# Fitting a nanobody to the helices of a DUF86 protein

Picture an arginine on a helix, one turn along from a proline: a long, charged side chain beside a small, nonpolar ring. This is part of our site, on a DUF86 domain-containing protein from a Chloroflexota bacterium.

Here is the target: MRPRANKYLRDILDATLLISQFADGKSFAEYESDVLLRSAVERQLTILCEAMAQLSVHDQSLAARITDYDAVIGMRIVLVHRYADLDDRRVWSTITLSLPTLIREVTELLEQG

Here is our starting nanobody, numbered sequentially: QVQLVETGGGLVQAGGSLRLSCAASGNVSSIFEMGWYRQAPGKQRELVAAISKGGTTTYADSVQGRFTISRDNAKNAVYLQMNSLTPEDTAVYFCNAIVTLFRLSGRVRRYWGQGTQVTVSS

A model of the two together, with the target as the first chain:
């Protein structure tokens, strides 16, 4: 049992599921044109990336079992400090291509611990 | 609740093909991913292929290029086309679905089919 790591995994999963719900049924054109949707997604991405960073500090070997965990941590810098460099197309690609794998992997890790 | 009903499986000669099917029933709008796992005797259960609600696929390295996962959203069904089978593909194959229980809780539940035997003879 690993209660602190499981807290970070839960935070990652919760944020990921919210992003998936916000984006469900949307096109990139709809995402690009909807400030409210972009703001909601960016907020949840920031939470997700921070929780991943905290997991990595707490238990690096566990974080490393998550595909692209280091790229997720790196996105935190852009989201928080370099928002002018934030690319809506790149965020959209993350939502549509990477988050399904994240849900599966984090769910499996939570089941194991 | 989501219920998974599998069809397919059986005995096939090496080099042959099989198609597995799995249909989901119940609250299917909550399914984020469907997929297939397999477990050979004495081995750990391993992911074979998965397909997300949006159509993104993942394959195990050992099956890349030989197996194809597809999804029929109208029927809430997932299919695994298995080509160029070898004896190393012999296993029990399990359909799997990941669903959300509540929007705000972030809770998910994984559902499994009963498993279907695939045996590849040389």
């Amino acid at each position: 049992m690993r209660p602190r790591a499981n807290k970070y995994l839960r935070d990652i999963l919760d944020a990921t599921l919210l992003i998936s719900q916000f984006a469900d049924g949307k096109s990139f054109a709809e995402y690009e044109s909807d400030v409210l949707l972009r703001s909601a997604v960016e907020r949840q991405l920031t939470i997700l990336c921070e929780a991943m960073a905290q997991l990595s500090v707490h238990d690096q070997s566990l974080a490393a079992r998550i595909t692209d965990y280091d790229a997720v941590i790196g996105m935190r810098i852009v989201l928080v400090h370099r928002y002018a460099d934030l690319d809506d197309r790149r965020v959209w690609s993350t939502i549509t291509l990477s988050l399904p794998t994240l849900i599966r992997e984090v769910t499996e890790l939570l089941e194991q611990g | 609740q989501v219920q998974l009903v599998e069809t397919g499986g059986g005995l096939v000669q090496a080099g042959g093909s099989l198609r597995l099917s799995c249909a989901a029933s119940g609250n299917v709008s909550s399914i984020f991913e469907m997929g297939w796992y397999r477990q050979a005797p004495g081995k750990q259960r391993e992911l074979v292929a998965a397909i997300s609600k949006g159509g993104t696929t993942t394959y195990a390295d050992s099956v890349q290029g030989r197996f194809t996962i597809s999804r029929d959203n109208a029927k809430n069904a997932v299919y695994l086309q298995m080509n160029s089978l070898t004896p190393e593909d012999t296993a029990v194959y399990f359909c799997n679905a990941i669903v959300t229980l509540f929007r705000l809780s972030g809770r998910v539940r994984r559902y499994w089919g009963q498993g279907t035997q695939v045996t590849v003879s040389s």

Every structure and outcome I describe is a model's prediction, plausible but untested by experiment. Each step edits the best design so far, the incumbent, and edits always refer to the binder.

## The binder's three loops

We begin with I98P and V108L in CDR3. The starting design has no reliable pose, so we cannot say what either residue touches. Owing to these edits, the complex is predicted to weaken. The pose stays uncertain, and no contacts explain the loss.

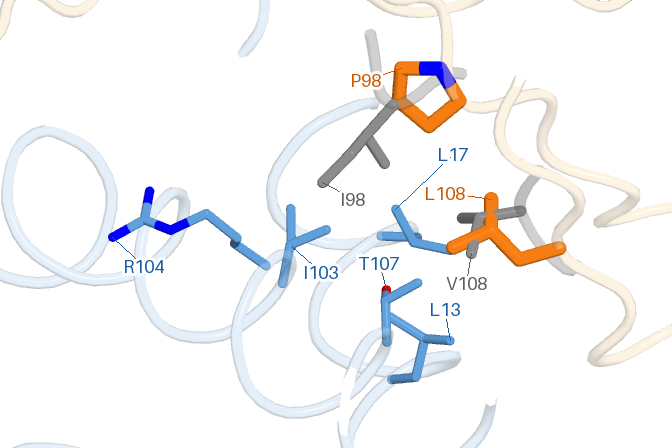
V108L and I98P near target L13, L17 and R104, with old side chains gray, new ones orange and target residues blue. Dashes in these pictures mark polar contacts in a single prediction; a bond that most other predictions lack is treated as absent in the text.

Next come A50R and T58Q in CDR2, again without known partners. After these edits, the binder is expected to lose affinity relative to the incumbent. Both side chains grow, but no dependable pose tells us why that matters.

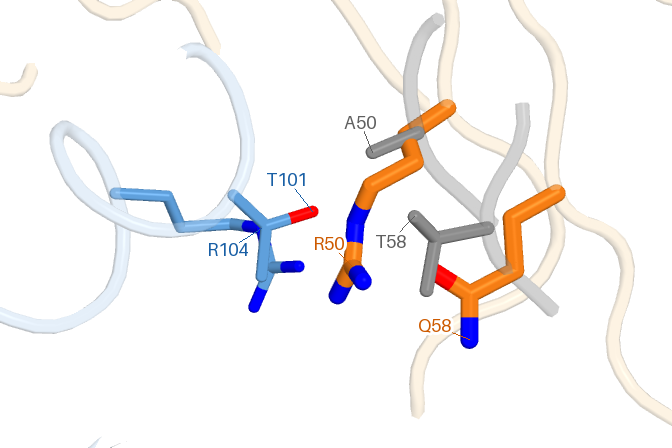
T58Q and A50R with target T101 and R104.

Now take F32S in CDR1 and T56I in CDR2, whose contacts are equally unknown. This variant may well bind less tightly than the incumbent, the model suggests. Its placement also remains unsettled.

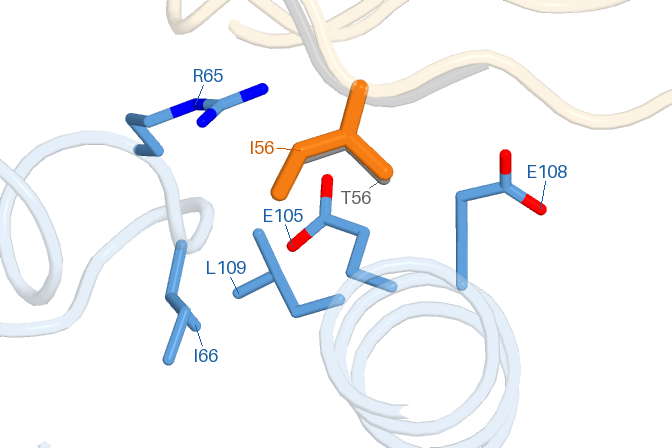
T56I with target R65, I66 and E105, the old binder laid onto the new pose.

Still without contacts to consult, we try F32N with R107W in CDR3. The forecast on the target: probable impairment. An aromatic ring leaves one loop and enters another, and no trustworthy pose emerges.

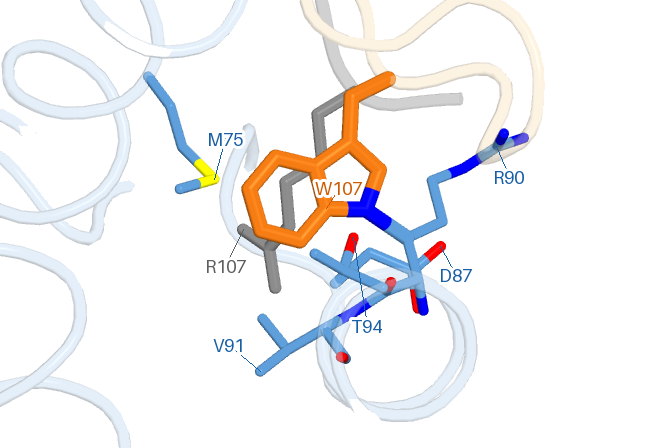
R107W with target M75, D87 and R90, the old binder laid onto the new pose.

The next step pairs F32Y with S105R in CDR3, on the same unplaced design. Owing to this pair, the modelled complex strengthens, and we have a new incumbent with a credible pose. Y32 rests against target P100 and I103, while R105 forms a salt bridge with target D14. A ring on a nonpolar patch and a complementary charge may together fix the orientation, though we cannot divide the credit.

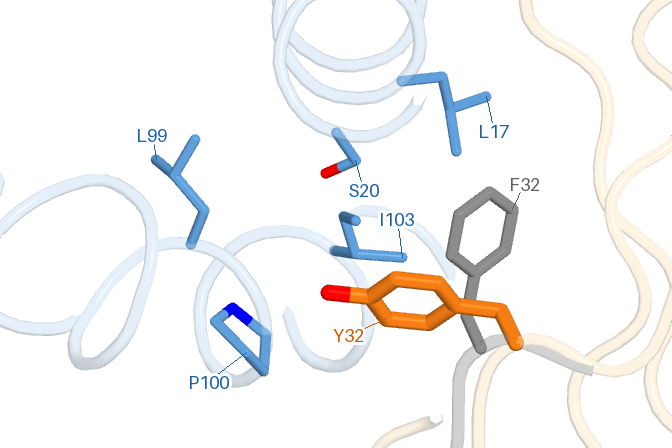
F32Y with target L17, S20, P100 and I103.

## Around target P100 and D14

Consider Y32H and I98H. The tyrosine covers target P100 and I103, and the isoleucine lies against target R104. After these edits, the binder shows a large loss in predicted affinity. The pose becomes unreliable, perhaps because polar histidine is a poor substitute at one or both of these packing contacts.

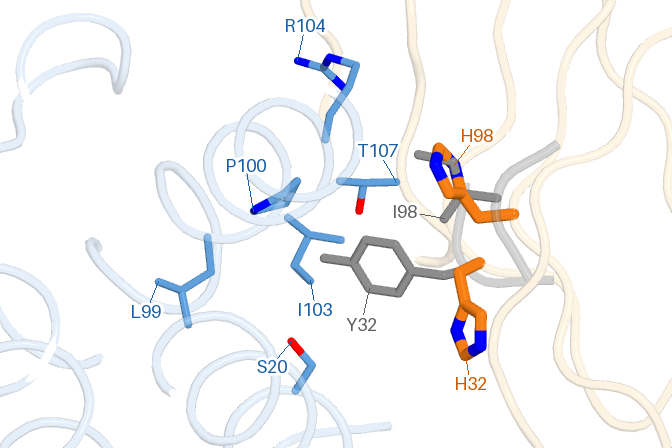
Y32H and I98H near target P100, I103 and R104, the variant laid onto the earlier design's pose.

Now R105K and G106N, where the arginine bridges to target D14 and the glycine's backbone donates a hydrogen bond to it. In the model, this variant may well bind about as tightly as the incumbent, which we keep. K105 finds no steady partner and binder T56 leaves target P100, but N106 reaches target L17 and L18. The new packing may offset those losses.

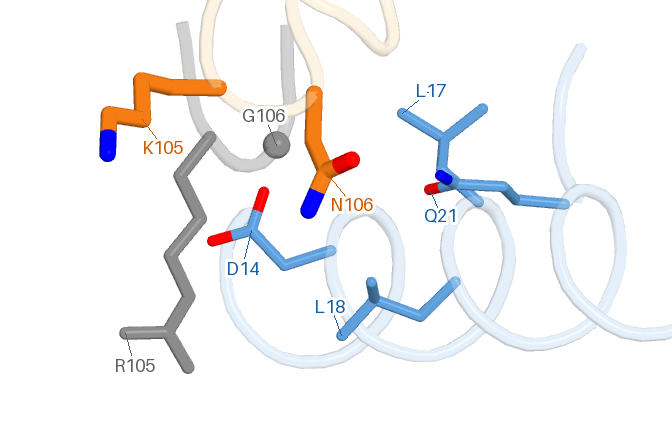
G106N and R105K with target D14, L17 and L18, the old binder laid onto the new pose.

Then we have T56V and G106P. The threonine hydrogen-bonds to the backbone of target T96 and touches P100; the glycine still bonds to target D14. The forecast: probable improvement, and a large one, so both edits carry forward. V56 sits against target L97 and P100, P106 against target D14, L17 and L18, and binder T100 now meets L17. Neither new residue can make the old hydrogen bond, so nonpolar fit seems worth more here. Proline may also stiffen CDR3.

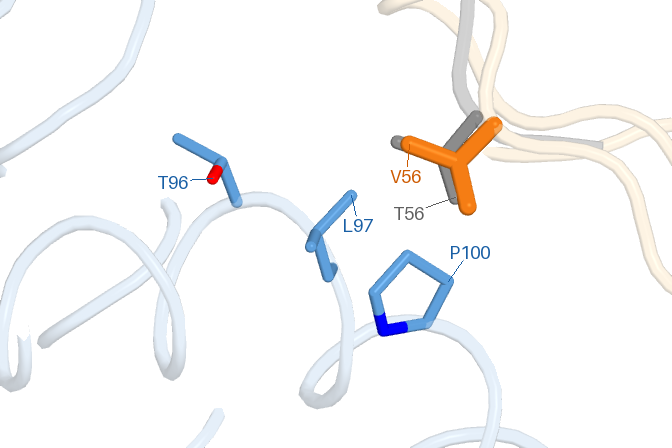
T56V with target T96, L97 and P100.

## Along target L17 and Q21

We turn to Y32W and T100S. The tyrosine lies on target P100 and I103, the threonine on target L17. Owing to these edits, the computed complex weakens. W32 shifts to target S20 and D24, S100 has no lasting contact, and V56 loses target P100, although binder E33 adds packing with target R104. Tryptophan may be too large for tyrosine's place, and serine lacks the methyl group that probably meets L17.

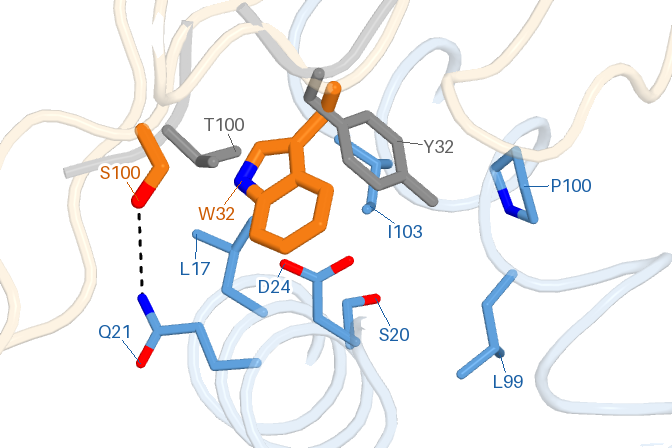
Y32W and T100S with target L17, S20, D24, P100 and I103.

Next are E33D in CDR1 and F102H in CDR3. The glutamate forms a salt bridge with target R104, and the phenylalanine spans target L17 and Q21. After these edits, expected affinity falls far below the incumbent's. D33 keeps the bridge, but H102 retains only Q21. Binder Y37, A50 and N96 engage R104, while binder T58, V56 and T100 lose their holds on target R104, P100 and L17, respectively. The shorter acid may pull the binder out of position, or the polar ring may suit leucine poorly.

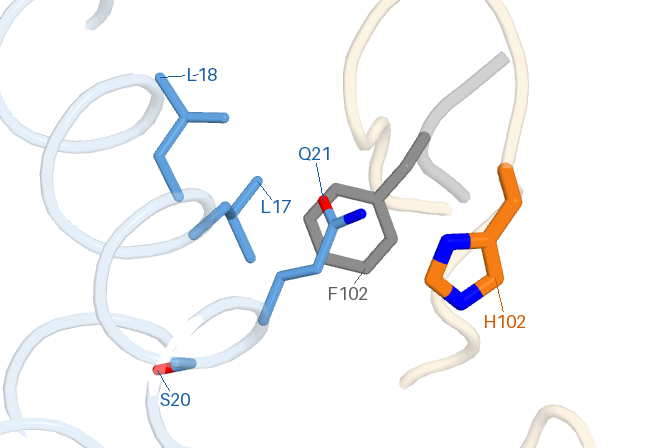
F102H with target L17, L18, S20 and Q21.

What about F102L with P106L? The phenylalanine covers target L17 and Q21, and the proline covers target D14, L17 and L18. This variant may well bind far less tightly, by the model's estimate. L102 makes no steady contact, L106 keeps D14 and L18 but loses L17, and V56 slips off target P100. Both replacements are hydrophobic, so shape probably matters as well as greasiness.

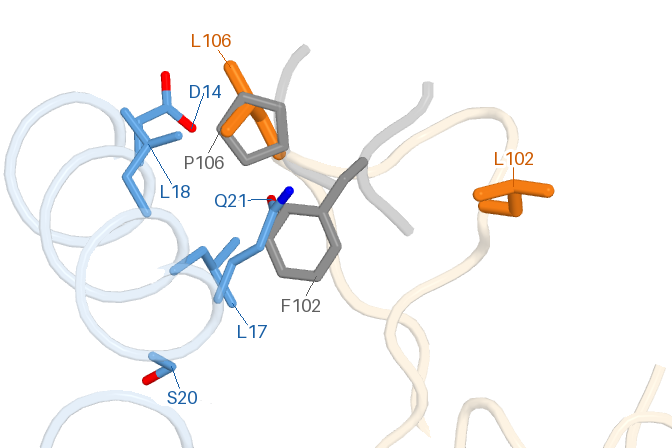
P106L and F102L with target D14, L17, L18 and Q21.

## The two flanks, from target L13 to R104

Take S52R in CDR2 with I98L. The serine touches target P100, and the isoleucine touches target R104. The forecast: probable impairment, and severe. We lose any dependable pose. Arginine may overfill the serine's space, or leucine's different branching may disturb the fit.

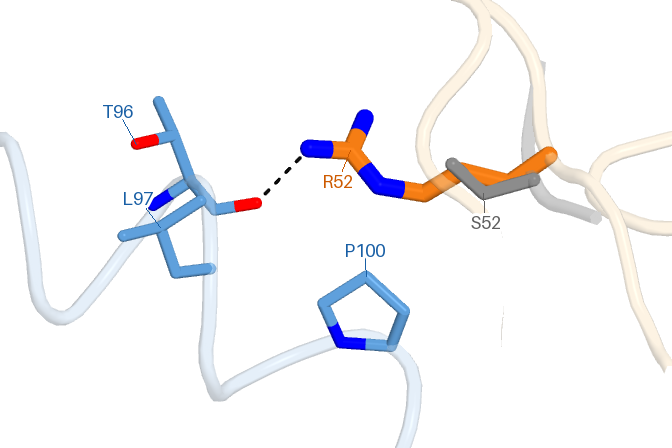
S52R with target T96, L97 and P100.

Now L104G and V108A, both in CDR3. The leucine has no steady target contact, while the valine meets target L13, L17 and T107. Owing to these edits, the complex is predicted to strengthen, and this becomes the incumbent. G104 still has no regular partner and A108 keeps only L17, but binder R105 now lies against target R10 and D14. Smaller residues may let the loop settle, though the contacts alone don't establish why.

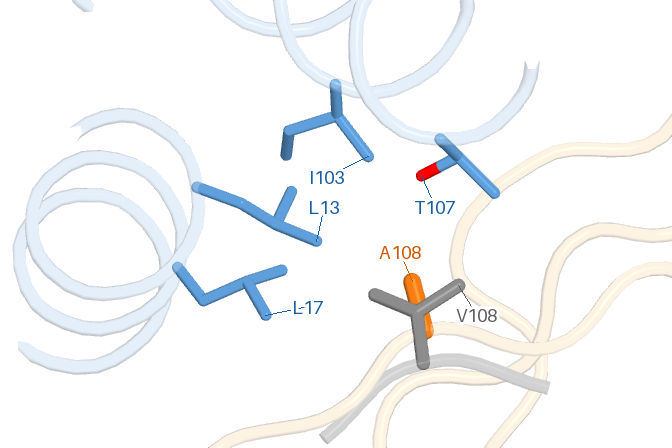
V108A with target L13, L17, I103 and T107.

Next, T58Y and P106H. The threonine hydrogen-bonds to target R104, and the proline nestles against target D14, L17 and L18. After these edits, the binder suffers a large predicted loss in affinity. No reliable pose remains; plausibly, at least one of these compact positions cannot house an aromatic ring.

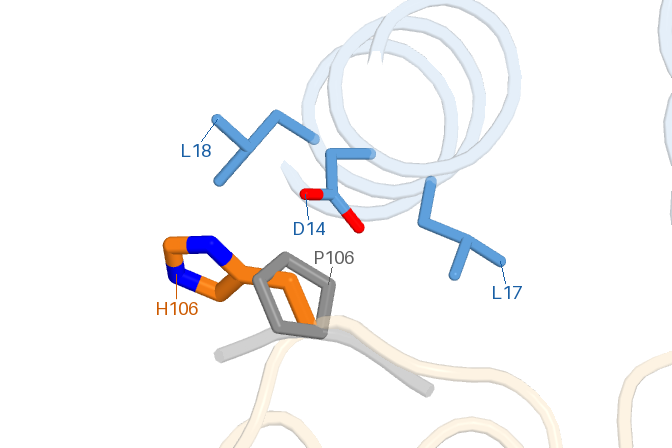
P106H with target D14, L17 and L18.

We also try V56M and I98R, replacing contacts with target L97 and P100, and with target R104, respectively. As modelled, this variant may well bind far less tightly than the incumbent. Its placement is uncertain. The new arginine would face a like charge, and methionine may be too long for the valine's niche.

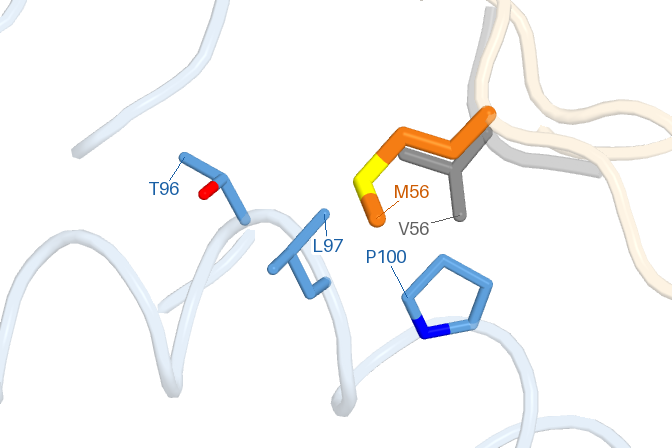
V56M with target T96, L97 and P100, the variant laid onto the earlier design's pose.

Now consider E33Y and F102Y. The glutamate pairs with target R104, and the phenylalanine lies across target L17 and Q21. The forecast: probable impairment, by a wide margin. Y33 touches target P100 and R104 and hydrogen-bonds to P100's backbone, while Y102 keeps the old contacts and adds a bond to L17's backbone. Binder Y37 and R110 engage target E108, and binder R105 engages target D11. Yet R104 loses both its salt bridge and its hydrogen bond from binder T58, which may outweigh all those additions.

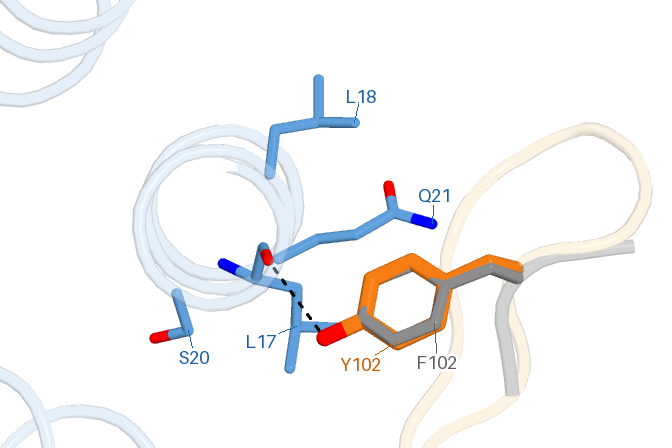
F102Y with target L17, L18, S20 and Q21.

## The whole interface

The best design carries F32Y, T56V, L104G, S105R, G106P and V108A. It has a confidently modelled interface and is predicted to bind far better than the start.

Here is its sequence: QVQLVETGGGLVQAGGSLRLSCAASGNVSSIYEMGWYRQAPGKQRELVAAISKGGVTTYADSVQGRFTISRDNAKNAVYLQMNSLTPEDTAVYFCNAIVTLFRGRPRARRYWGQGTQVTVSS

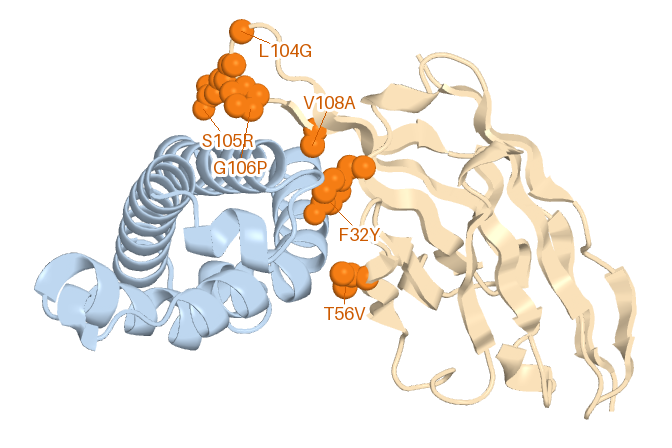
The final complex, target pale blue and binder pale orange, with side chains that differ from the start as orange spheres.

So what does this target want? Around its P100, the predictions favor a tyrosine at binder position 32, a small serine at 52 and a compact valine at 56. For target R104, they favor glutamate at 33 and threonine's hydroxyl at 58, with I98 and framework L47 alongside.

Around target L17, they favor close nonpolar packing from binder T100, F102, P106 and A108, with glycine at 104 in the loop. Positive charges line the edges: binder R105 pairs with target D14 despite nearby R10, K53 with target D24, and R110 with target E111, though those last two were never varied.

The predictions discourage bulky residues at binder positions 52, 56 and 58, large rings at 106, and replacing I98 or F102. Because the edits always come in pairs, these warnings are inferences. Above all, avoid trading away the partners of target R104 and L17 just to add contacts elsewhere.